# Nanobody substitutions against a DUF3598 domain

The site on this DUF3598 domain-containing protein from Euryarchaeota posed a mixed chemical problem. Its strands carried aliphatic and aromatic side chains alongside charged and amide groups, so a binder had to cover hydrophobic surface without leaving buried polar atoms unpaired. All structures and binding effects here were computational predictions, with no experimental measurement behind them.

Target sequence: MNGNTNKTDAFLKNTSIWEGEFTNYVNRAGGVTQQGKIIIETEFQNGIVIQRNIFVRPDGTRSNYVGIARMRIEGNKLLWDGETEEDPNTGAKIRNHSFEGFVTDDQIYILETYDEVLPAGDVERRRNTTHYCFLSESEAVMTANVYVNDELLVFAYTRLWKKK

Starting nanobody: QVQLQESGGGLVQPGGSLRLSCAASGFTFSAWHMRWYRQAPGEEREFVAFISARKGKTNYADSVKGRFTISRDNGKNTLYLQMNSLKPEDTAVYFCVAYLLSIVESWGQGTQVTVSS

Modelled complex:
């Protein structure tokens, strides 16, 4: 690694702002495509990274949803360090959360599973796989697969650029 | 591409009723969860009612429970909100929301409901 910069540190071990453009391919009955912009903010202190995902609607307004992840970095592992029991925007309850994260110099892999309890009491089992590929310290591609009850519902593709 | 268009808003006296409709297109309506939200001036958007895709189960905010009824007609791709016993506190713009996941949602343009004597 002499002479090479750890590209993932620009995201995980930094206070940073990234902007991105996403395309979600939604596989429930009709193959709907959803496009938009995302702002990702990271903060790093004492081995803990806090990541906030802020979705921007096509009309420029921010979504009421802000995804928040609190993670501890231990070597090449990302570990969940949050206590999220409820989605703060929707009130959906999260149960049986499992999080496995692995980091290399230029890639992040996350496998996440949980039960989501919808407002009417229906339970949906989630399995999310997320992969970041850092092309540089300032540019990345993120892909994600979201399974609900073992059905692939969303394939997401996001291009990200570091702003700060 | 998901399209949602609300209608049926207007001015109504306290104690009155309105029925909101949301016409949906560009997706398989029956496969998506649906919600109503509302936003009063100067306030954040607030949950009103939910109806699930598969079983059609419903849930309501405490402030509207017993007065409002959410329903859907999958044959007409239309979501409804029957609002009875309206109060001045129900004054807001009402939004139809199509929902699969917290990050996969689409919002309508909204329809104004004004409850005033």
């Amino acid at each position: 690694m002499n002479g090479n910069t750890n590209k993932t540190d620009a995201f995980l071990k930094n206070t940073s702002i990234w902007e991105g453009e996403f395309t979600n391919y939604v596989n429930r009955a009709g193959g709907v495509t959803q496009q938009g912009k995302i702002i990702i903010e990271t903060e790093f202190q004492n081995g803990i990274v806090i990541q906030r995902n802020i979705f921007v609607r096509p009309d420029g307004t921010r979504s009421n949803y802000v995804g928040i992840a609190r993670m501890r970095i231990e070597g090449n592992k990302l570990l969940w360090d949050g206590e999220t029991e409820e989605d703060p925007n929707t009130g959906a309850k999260i149960r049986n959360h499992s999080f496995e994260g692995f980091v290399t110099d230029d890639q992040i892999y996350i496998l996440e599973t949980y039960d989501e309890v919808l407002p009417a009491g229906d339970v949906e089992r989630r399995r999310n796989t997320t992969h970041y590929c850092f092309l540089s310290e300032s540019e990345a591609v993120m892909t994600a697969n979201v399974y609900v009850n073992d059905e692939l519902l969303v394939f997401a593709y996001t291009r990200l650029w570091k702003k700060k | 591409q998901v399209q949602l268009q609300e209608s049926g808003g207007g001015l109504v006296q306290p104690g009155g009723s309105l029925r909101l409709s949301c016409a949906a297109s560009g997706f398989t309506f029956s496969a998506w969860h649906m919600r109503w939200y509302r936003q009063a001036p100067g306030e954040e958007r607030e949950f009103v009612a939910f109806i699930s895709a598969r079983k059609g189960k419903t849930n309501y905010a405490d402030s509207v429970k017993g007065r409002f009824t959410i329903s859907r007609d999958n044959g007409k791709n239309t979501l409804y909100l029957q609002m009875n016993s309206l109060k001045p506190e129900d004054t807001a713009v009402y939004f139809c929301v199509a929902y699969l996941l917290s990050i996969v949602e689409s919002w309508g343009q909204g329809t104004q409901v004004t409850v005033s004597s």

Numbering ran sequentially along each chain, not by an antibody scheme. Target residues are labelled as such, and all others are the binder's. Each variant was built on the working design, the best so far, and compared with it.

## K57R+V104T

K57 in CDR2 formed a salt bridge with target D122, and V104 in CDR3 packed on target V26. The predicted interface was better than the starting one, and this variant became the working design.

R57 kept the bridge, T104 made a backbone hydrogen bond to target Q34, and W32 gained packing on target V26 and V32. Threonine, similar in shape to valine but more polar, may have suited the neighbouring amide, though neither substitution was tested alone.

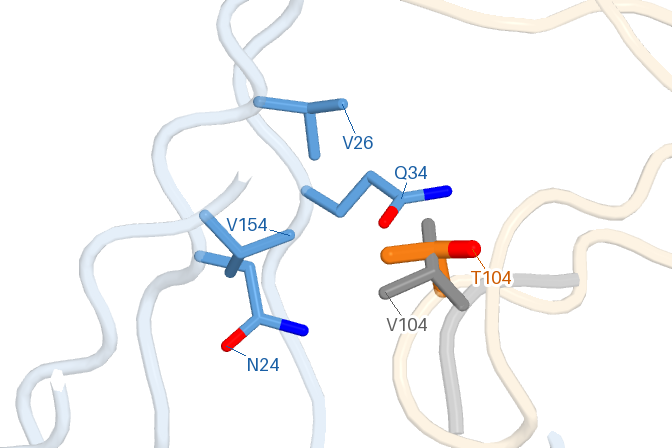
V104T, with the old side chain gray, the new one orange, and target N24, V26, Q34 and V154 blue. Only one of the repeated predictions is pictured each time, with dashes for its possible hydrogen bonds; the text goes by what most predictions agree on, which may be fewer bonds.

## G26T+T104S

G26 in CDR1 grazed target V32, and T104 hydrogen-bonded through its backbone to target Q34. Predicted binding was far worse.

No reliable binding arrangement emerged. Losing threonine's methyl group or glycine's flexibility could have been responsible.

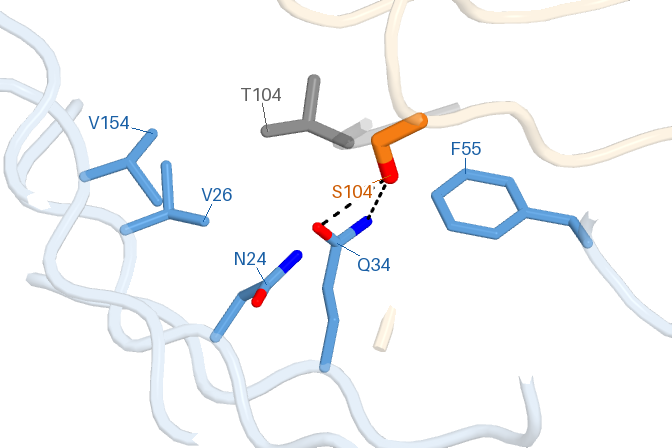
T104S beside target N24, V26, Q34, F55 and V154.

## A31I+T104V

A31 in CDR1 lay against target R28 and made a backbone hydrogen bond to it, while T104 bonded to target Q34. The computed advantage went to the working design.

The variant could not be placed with confidence. Isoleucine may have crowded the arginine, or the return to valine may have removed a useful hydroxyl.

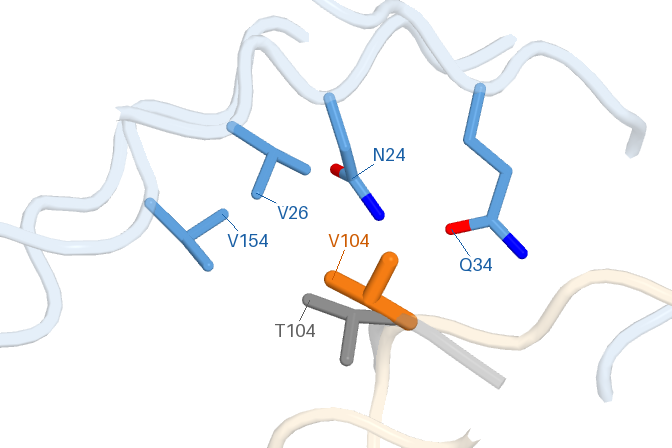
T104V beside target N24, V26, Q34 and V154.

## G26F+R54T

G26 only brushed target V32, and R54 in CDR2 sat near the like charge of target R28. Modelled binding worsened.

Any relief of repulsion brought no net benefit, and with the pose uncertain, no contact explained why.

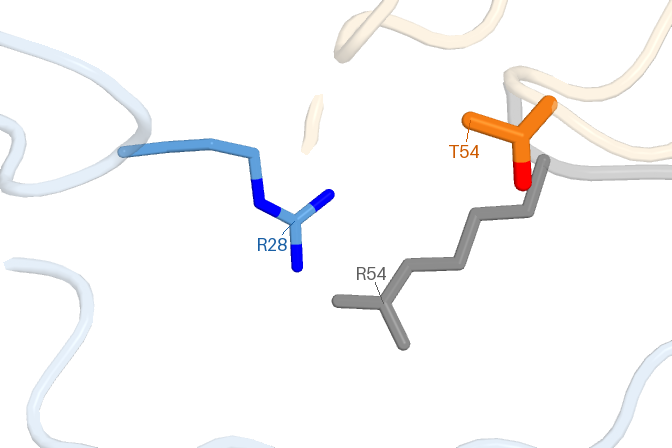
R54T near target R28.

## N59S+L100V+I103W

N59 in CDR2 packed on target P119 and hydrogen-bonded to its backbone. In CDR3, L100 touched target R28 and L153, while I103 packed on target F55 and made a backbone hydrogen bond to target N24. The predicted interface was better, and all three substitutions were carried forward.

S59 kept the hydrogen bond and also met target A120, and V100 lay on target V26 and R28. W103 spread across target N24, F55, V66, V146, V154 and A156. The broad indole plausibly covered this mostly hydrophobic surface more fully, although its share of the gain was not isolated.

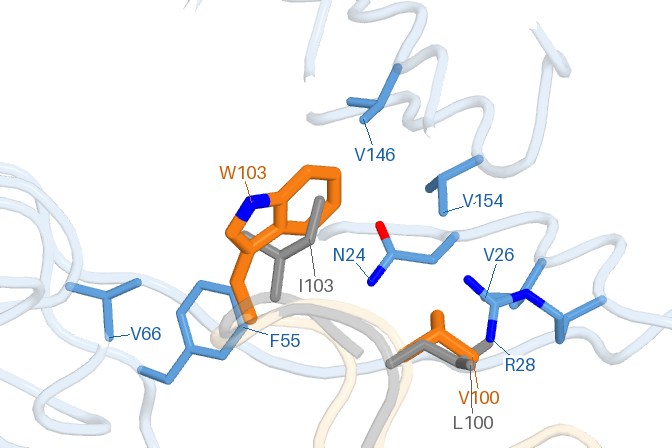
I103W and L100V among target N24, V26, R28, F55, V66, V146 and V154.

## H33N+W103L+T104F

H33 in CDR1 packed on target L118 and hydrogen-bonded to target E124. W103 covered the hydrophobic patch, and T104 touched target V26, V154 and Q34. Binding was predicted to be much poorer.

No dependable pose was found. Two well-connected rings had gone and a bulky one had replaced threonine, any of which might have spoiled the fit.

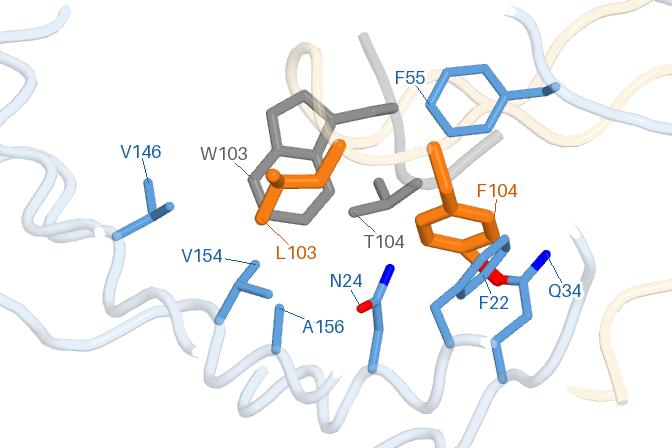
W103L and T104F among target F22, N24, Q34, F55, V146, V154 and A156.

## R57L+S102I+E105Y

R57 paired with target D122. In CDR3, S102 hydrogen-bonded to target D87 and N89, and E105 to target N89. The prediction strongly favored the working design.

The variant's placement was unresolved. More hydrophobic side chains probably served these polar partners poorly.

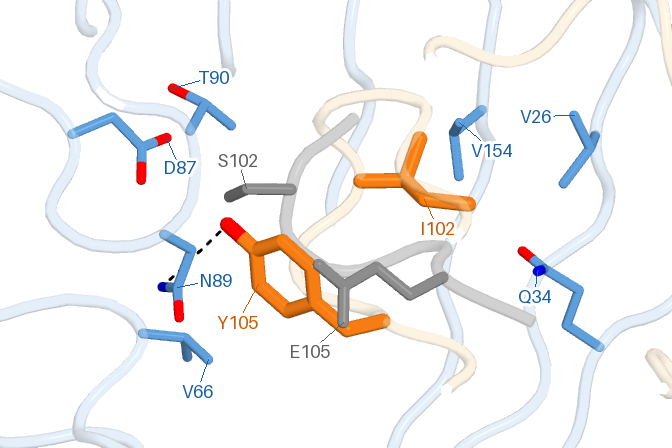
E105Y and S102I with nearby target Q34, V66, D87, N89 and T90.

## F27D+L101F

F27 in CDR1 lightly touched target V32, and L101 in CDR3 packed on target R126, V146 and V154. Computed binding worsened sharply.

No convincing complex formed in the model. Phenylalanine may have been too large at 101, or aspartate may have unsettled CDR1.

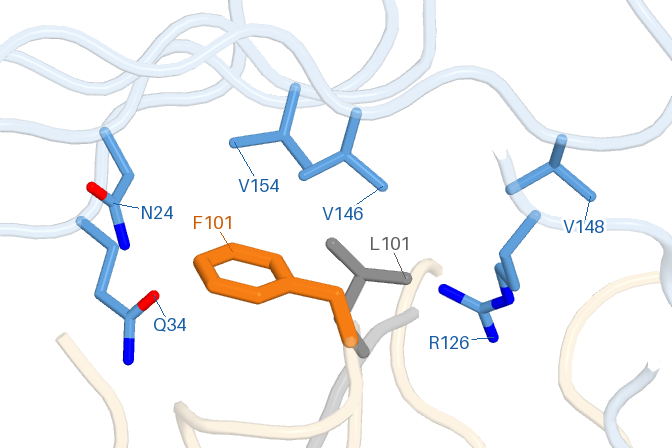
L101F beside target R126, V146, V148 and V154.

## F29I+L101G

F29 in CDR1 had no consistent target contact, whereas L101 rested on target R126, V146 and V154. The predicted interface was better, and the pair entered the working design.

I29 still made no lasting contact, and G101 only skimmed target R126 and V146. The pose shifted, bringing Q1, V2 and F27 against target Q35, Q34 and V32 respectively. Framework R45 left the like charge of target R57 but also lost a salt bridge with target D59. Glycine may have let CDR3 settle differently, though F29I could also have contributed.

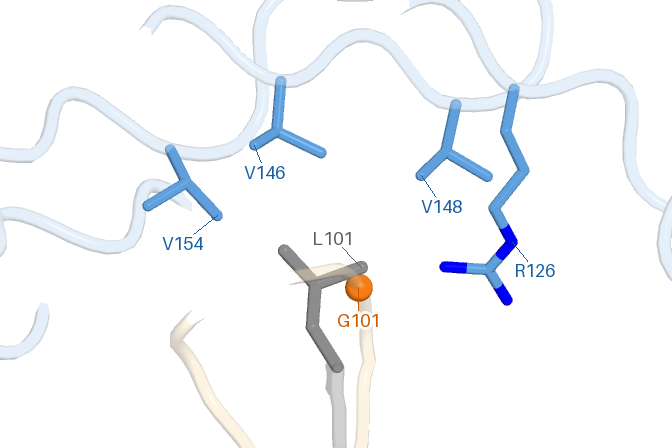
L101G beside target R126, V146, V148 and V154.

## H33A+T104V

H33 packed on target L118 and E124 and hydrogen-bonded to the latter. T104 lay on target V26 and V154, its backbone bonded to target Q34. Predicted binding was far worse.

The pose became uncertain. Alanine could replace neither histidine's packing nor its hydrogen bond, a plausible cause that could not be separated from T104V.

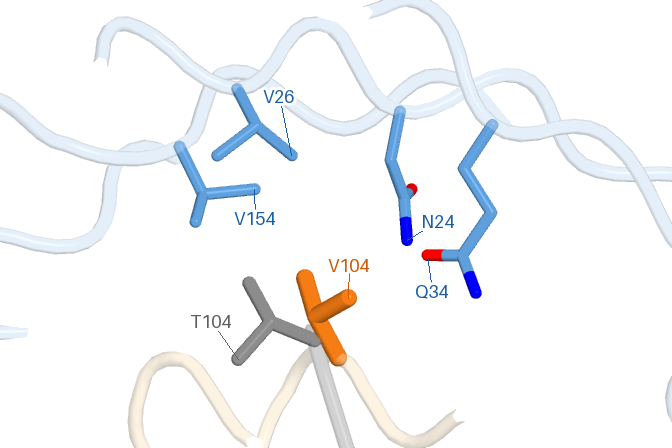
T104V with target N24, V26, Q34 and V154.

## G26S+W32M+Y99D

G26 grazed target V32, and W32 in CDR1 packed on target V26 and V32. Y99 in CDR3 both packed on and hydrogen-bonded to target E116 and R126. The computed advantage lay with the working design.

S26 remained peripheral, M32 merely brushed target Q34, and D99 held no consistent contact. Losing both aromatics probably mattered, and aspartate was likely too short to span tyrosine's partners.

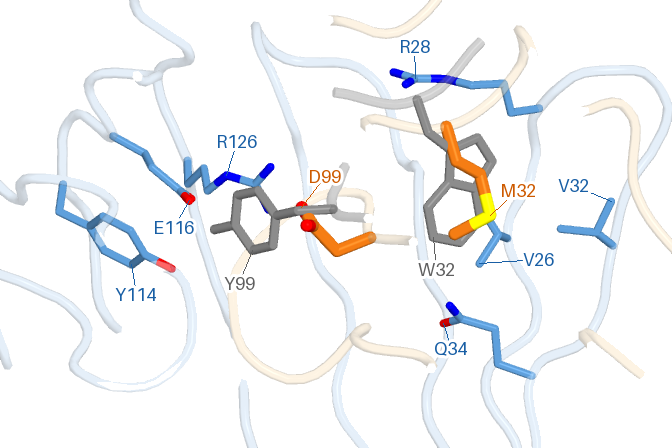
W32M and Y99D among target V26, V32, Q34, E116 and R126.

## G26D+R54L

G26 lay at the edge of target V32, and R54 by now had no regular partner. Modelled binding held about steady, so the working design was retained.

D26 and L54 only grazed target V32 and R28 respectively. Their peripheral locations probably explained the tolerance, despite some contact changes elsewhere.

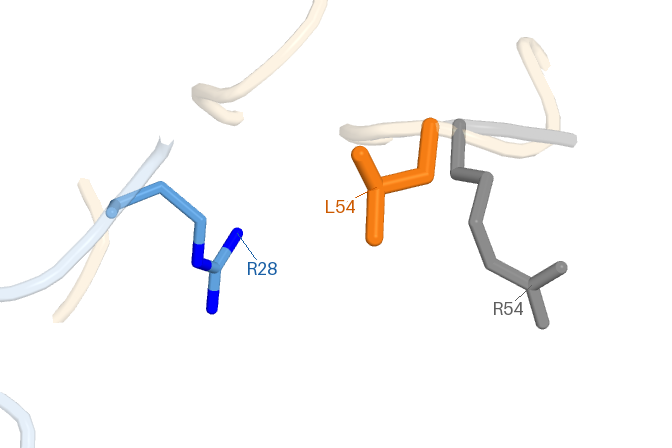
R54L near target R28.

## R57Y+S106G

R57 bridged to target D122 and hydrogen-bonded to the backbone of target A120, while S106 in CDR3 brushed target Q34. The predicted interface was far worse.

Y57 packed on target A120 and D122, and G106 lost steady contact. K55 picked up a bridge to target D122, but F47 and F50 lost packing on target P119 and L118. Arginine's polar bonds may have held this loop in register.

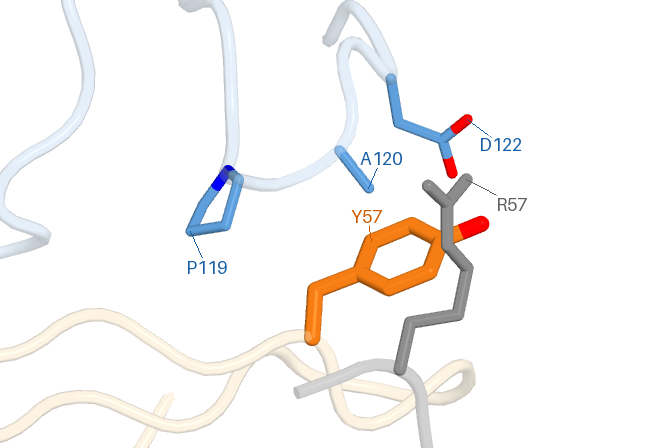
R57Y beside target P119, A120 and D122.

## G26D+S30E

G26 skimmed target V32, and S30 in CDR1 had no persistent contact. Predicted binding was essentially unaffected, and neither substitution was kept.

D26 and E30 stayed similarly detached, so their charges probably faced solvent.

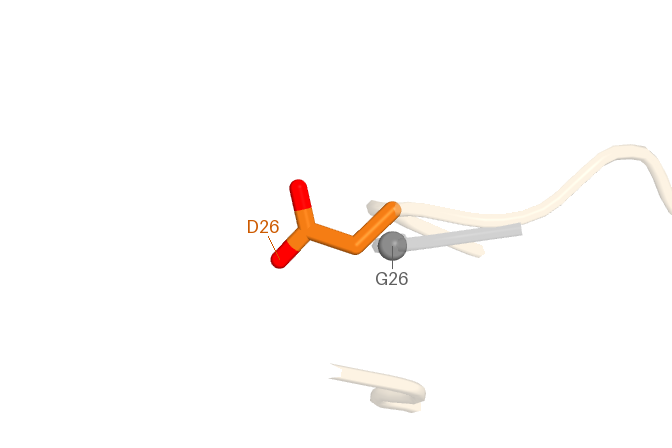
G26D, with no target residue close enough to be drawn.

## F50S+Y99L

F50 in CDR2 covered target L118, P119 and A120, and Y99 engaged target E116 and R126. The working design had a large predicted advantage.

No trustworthy pose remained. Serine presumably left the nonpolar loop uncovered, and leucine had no hydroxyl for the charged pair.

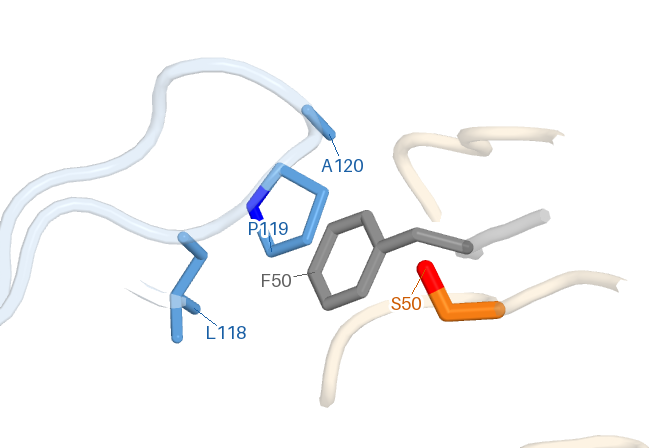
F50S beside target L118, P119 and A120.

## R35Q+A53P

R35 in CDR1 formed a salt bridge with target E116, and A53 in CDR2 grazed target R28. Computed binding deteriorated greatly.

Q35 instead packed on target T90 and bonded to its backbone, while P53 stayed marginal. Y99 lost its hydrogen bonds to target E116 and R126, suggesting that R35 had helped organize this network, although proline could also have distorted CDR2.

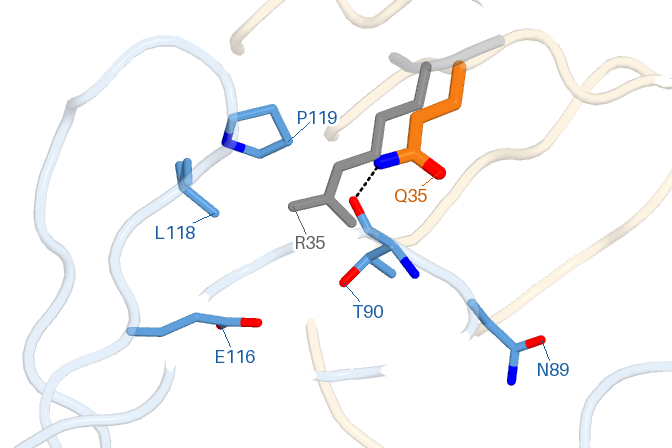
R35Q among target N89, T90, E116, L118 and P119.

## A31S+R57T

A31 packed on target R28 and bonded to it through the backbone, while R57 engaged target A120 and D122. The predicted interface was worse.

S31 preserved alanine's contacts, but T57 only packed on target A120. The lost salt bridge and hydrogen bond were the likelier cause.

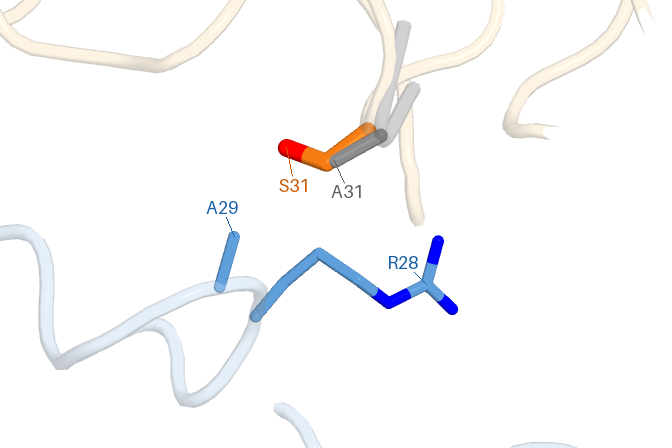
A31S beside target R28 and A29.

## W103S+T104V

In the shifted pose, W103 packed on target M142, A144 and A156, its backbone bonded to target N24. T104 touched target V26, V154 and Q34. Binding was predicted to be far worse.

S103 only grazed target F55, V104 retained just target V154, and Y99 let go of target R126. Serine was probably too small and polar for the hydrophobic patch, with T104V possibly adding to the loss.

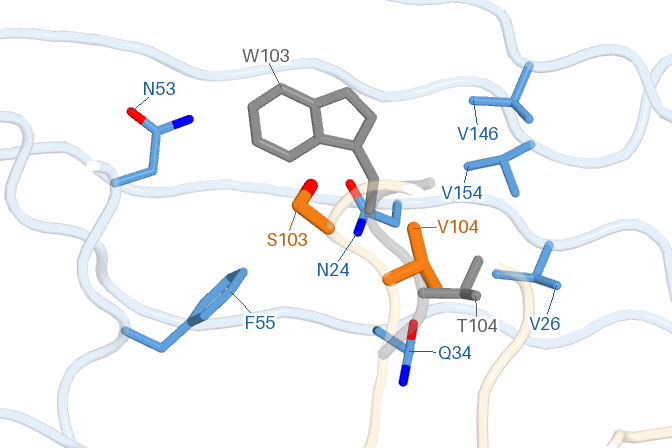
W103S and T104V among target N24, V26, Q34, F55, V146 and V154.

## The resulting design

The best design overall carried F29I+K57R+N59S+L100V+L101G+I103W+T104V's counterpart V104T at position 104, with threonine retained there. It was predicted to bind far better than the start, with moderate confidence in the interface.

Final sequence: QVQLQESGGGLVQPGGSLRLSCAASGFTISAWHMRWYRQAPGEEREFVAFISARKGRTSYADSVKGRFTISRDNGKNTLYLQMNSLKPEDTAVYFCVAYVGSWTESWGQGTQVTVSS

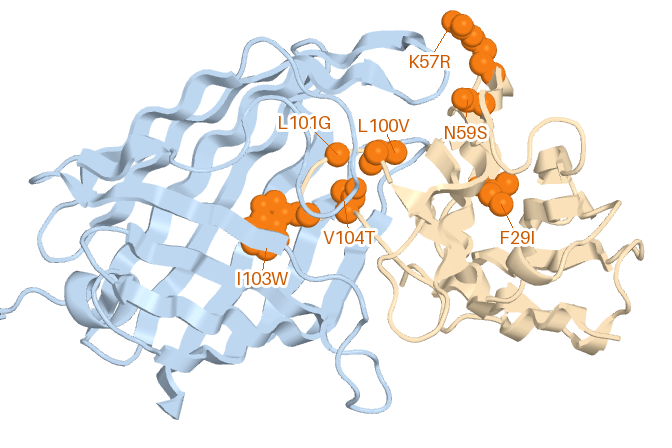
The final complex, with the target pale blue, the binder pale orange and side chains differing from the start as orange spheres.

## What the predictions favored

Because substitutions always came in groups, these preferences were inferences. For packing, the predictions favored aromatics: W103 on target M142, A144 and A156, F50 on target L118 to A120, and W32 on target V26 and V32. Compact residues appeared to suit their surroundings, with A31 and V100 against target R28, G101 in CDR3, and T104 between target V26, V154 and Q34.

The target's charged groups called for matched partners: R57 for target D122, R35 for target E116, H33 for target E124, and Y99 for target E116 and R126. Acidic residues were tolerated at peripheral positions 26 and 30, as was leucine at 54, without predicted gain. The predictions argued against shrinking the aromatic anchors, replacing T104, or trading these polar pairings for packing alone.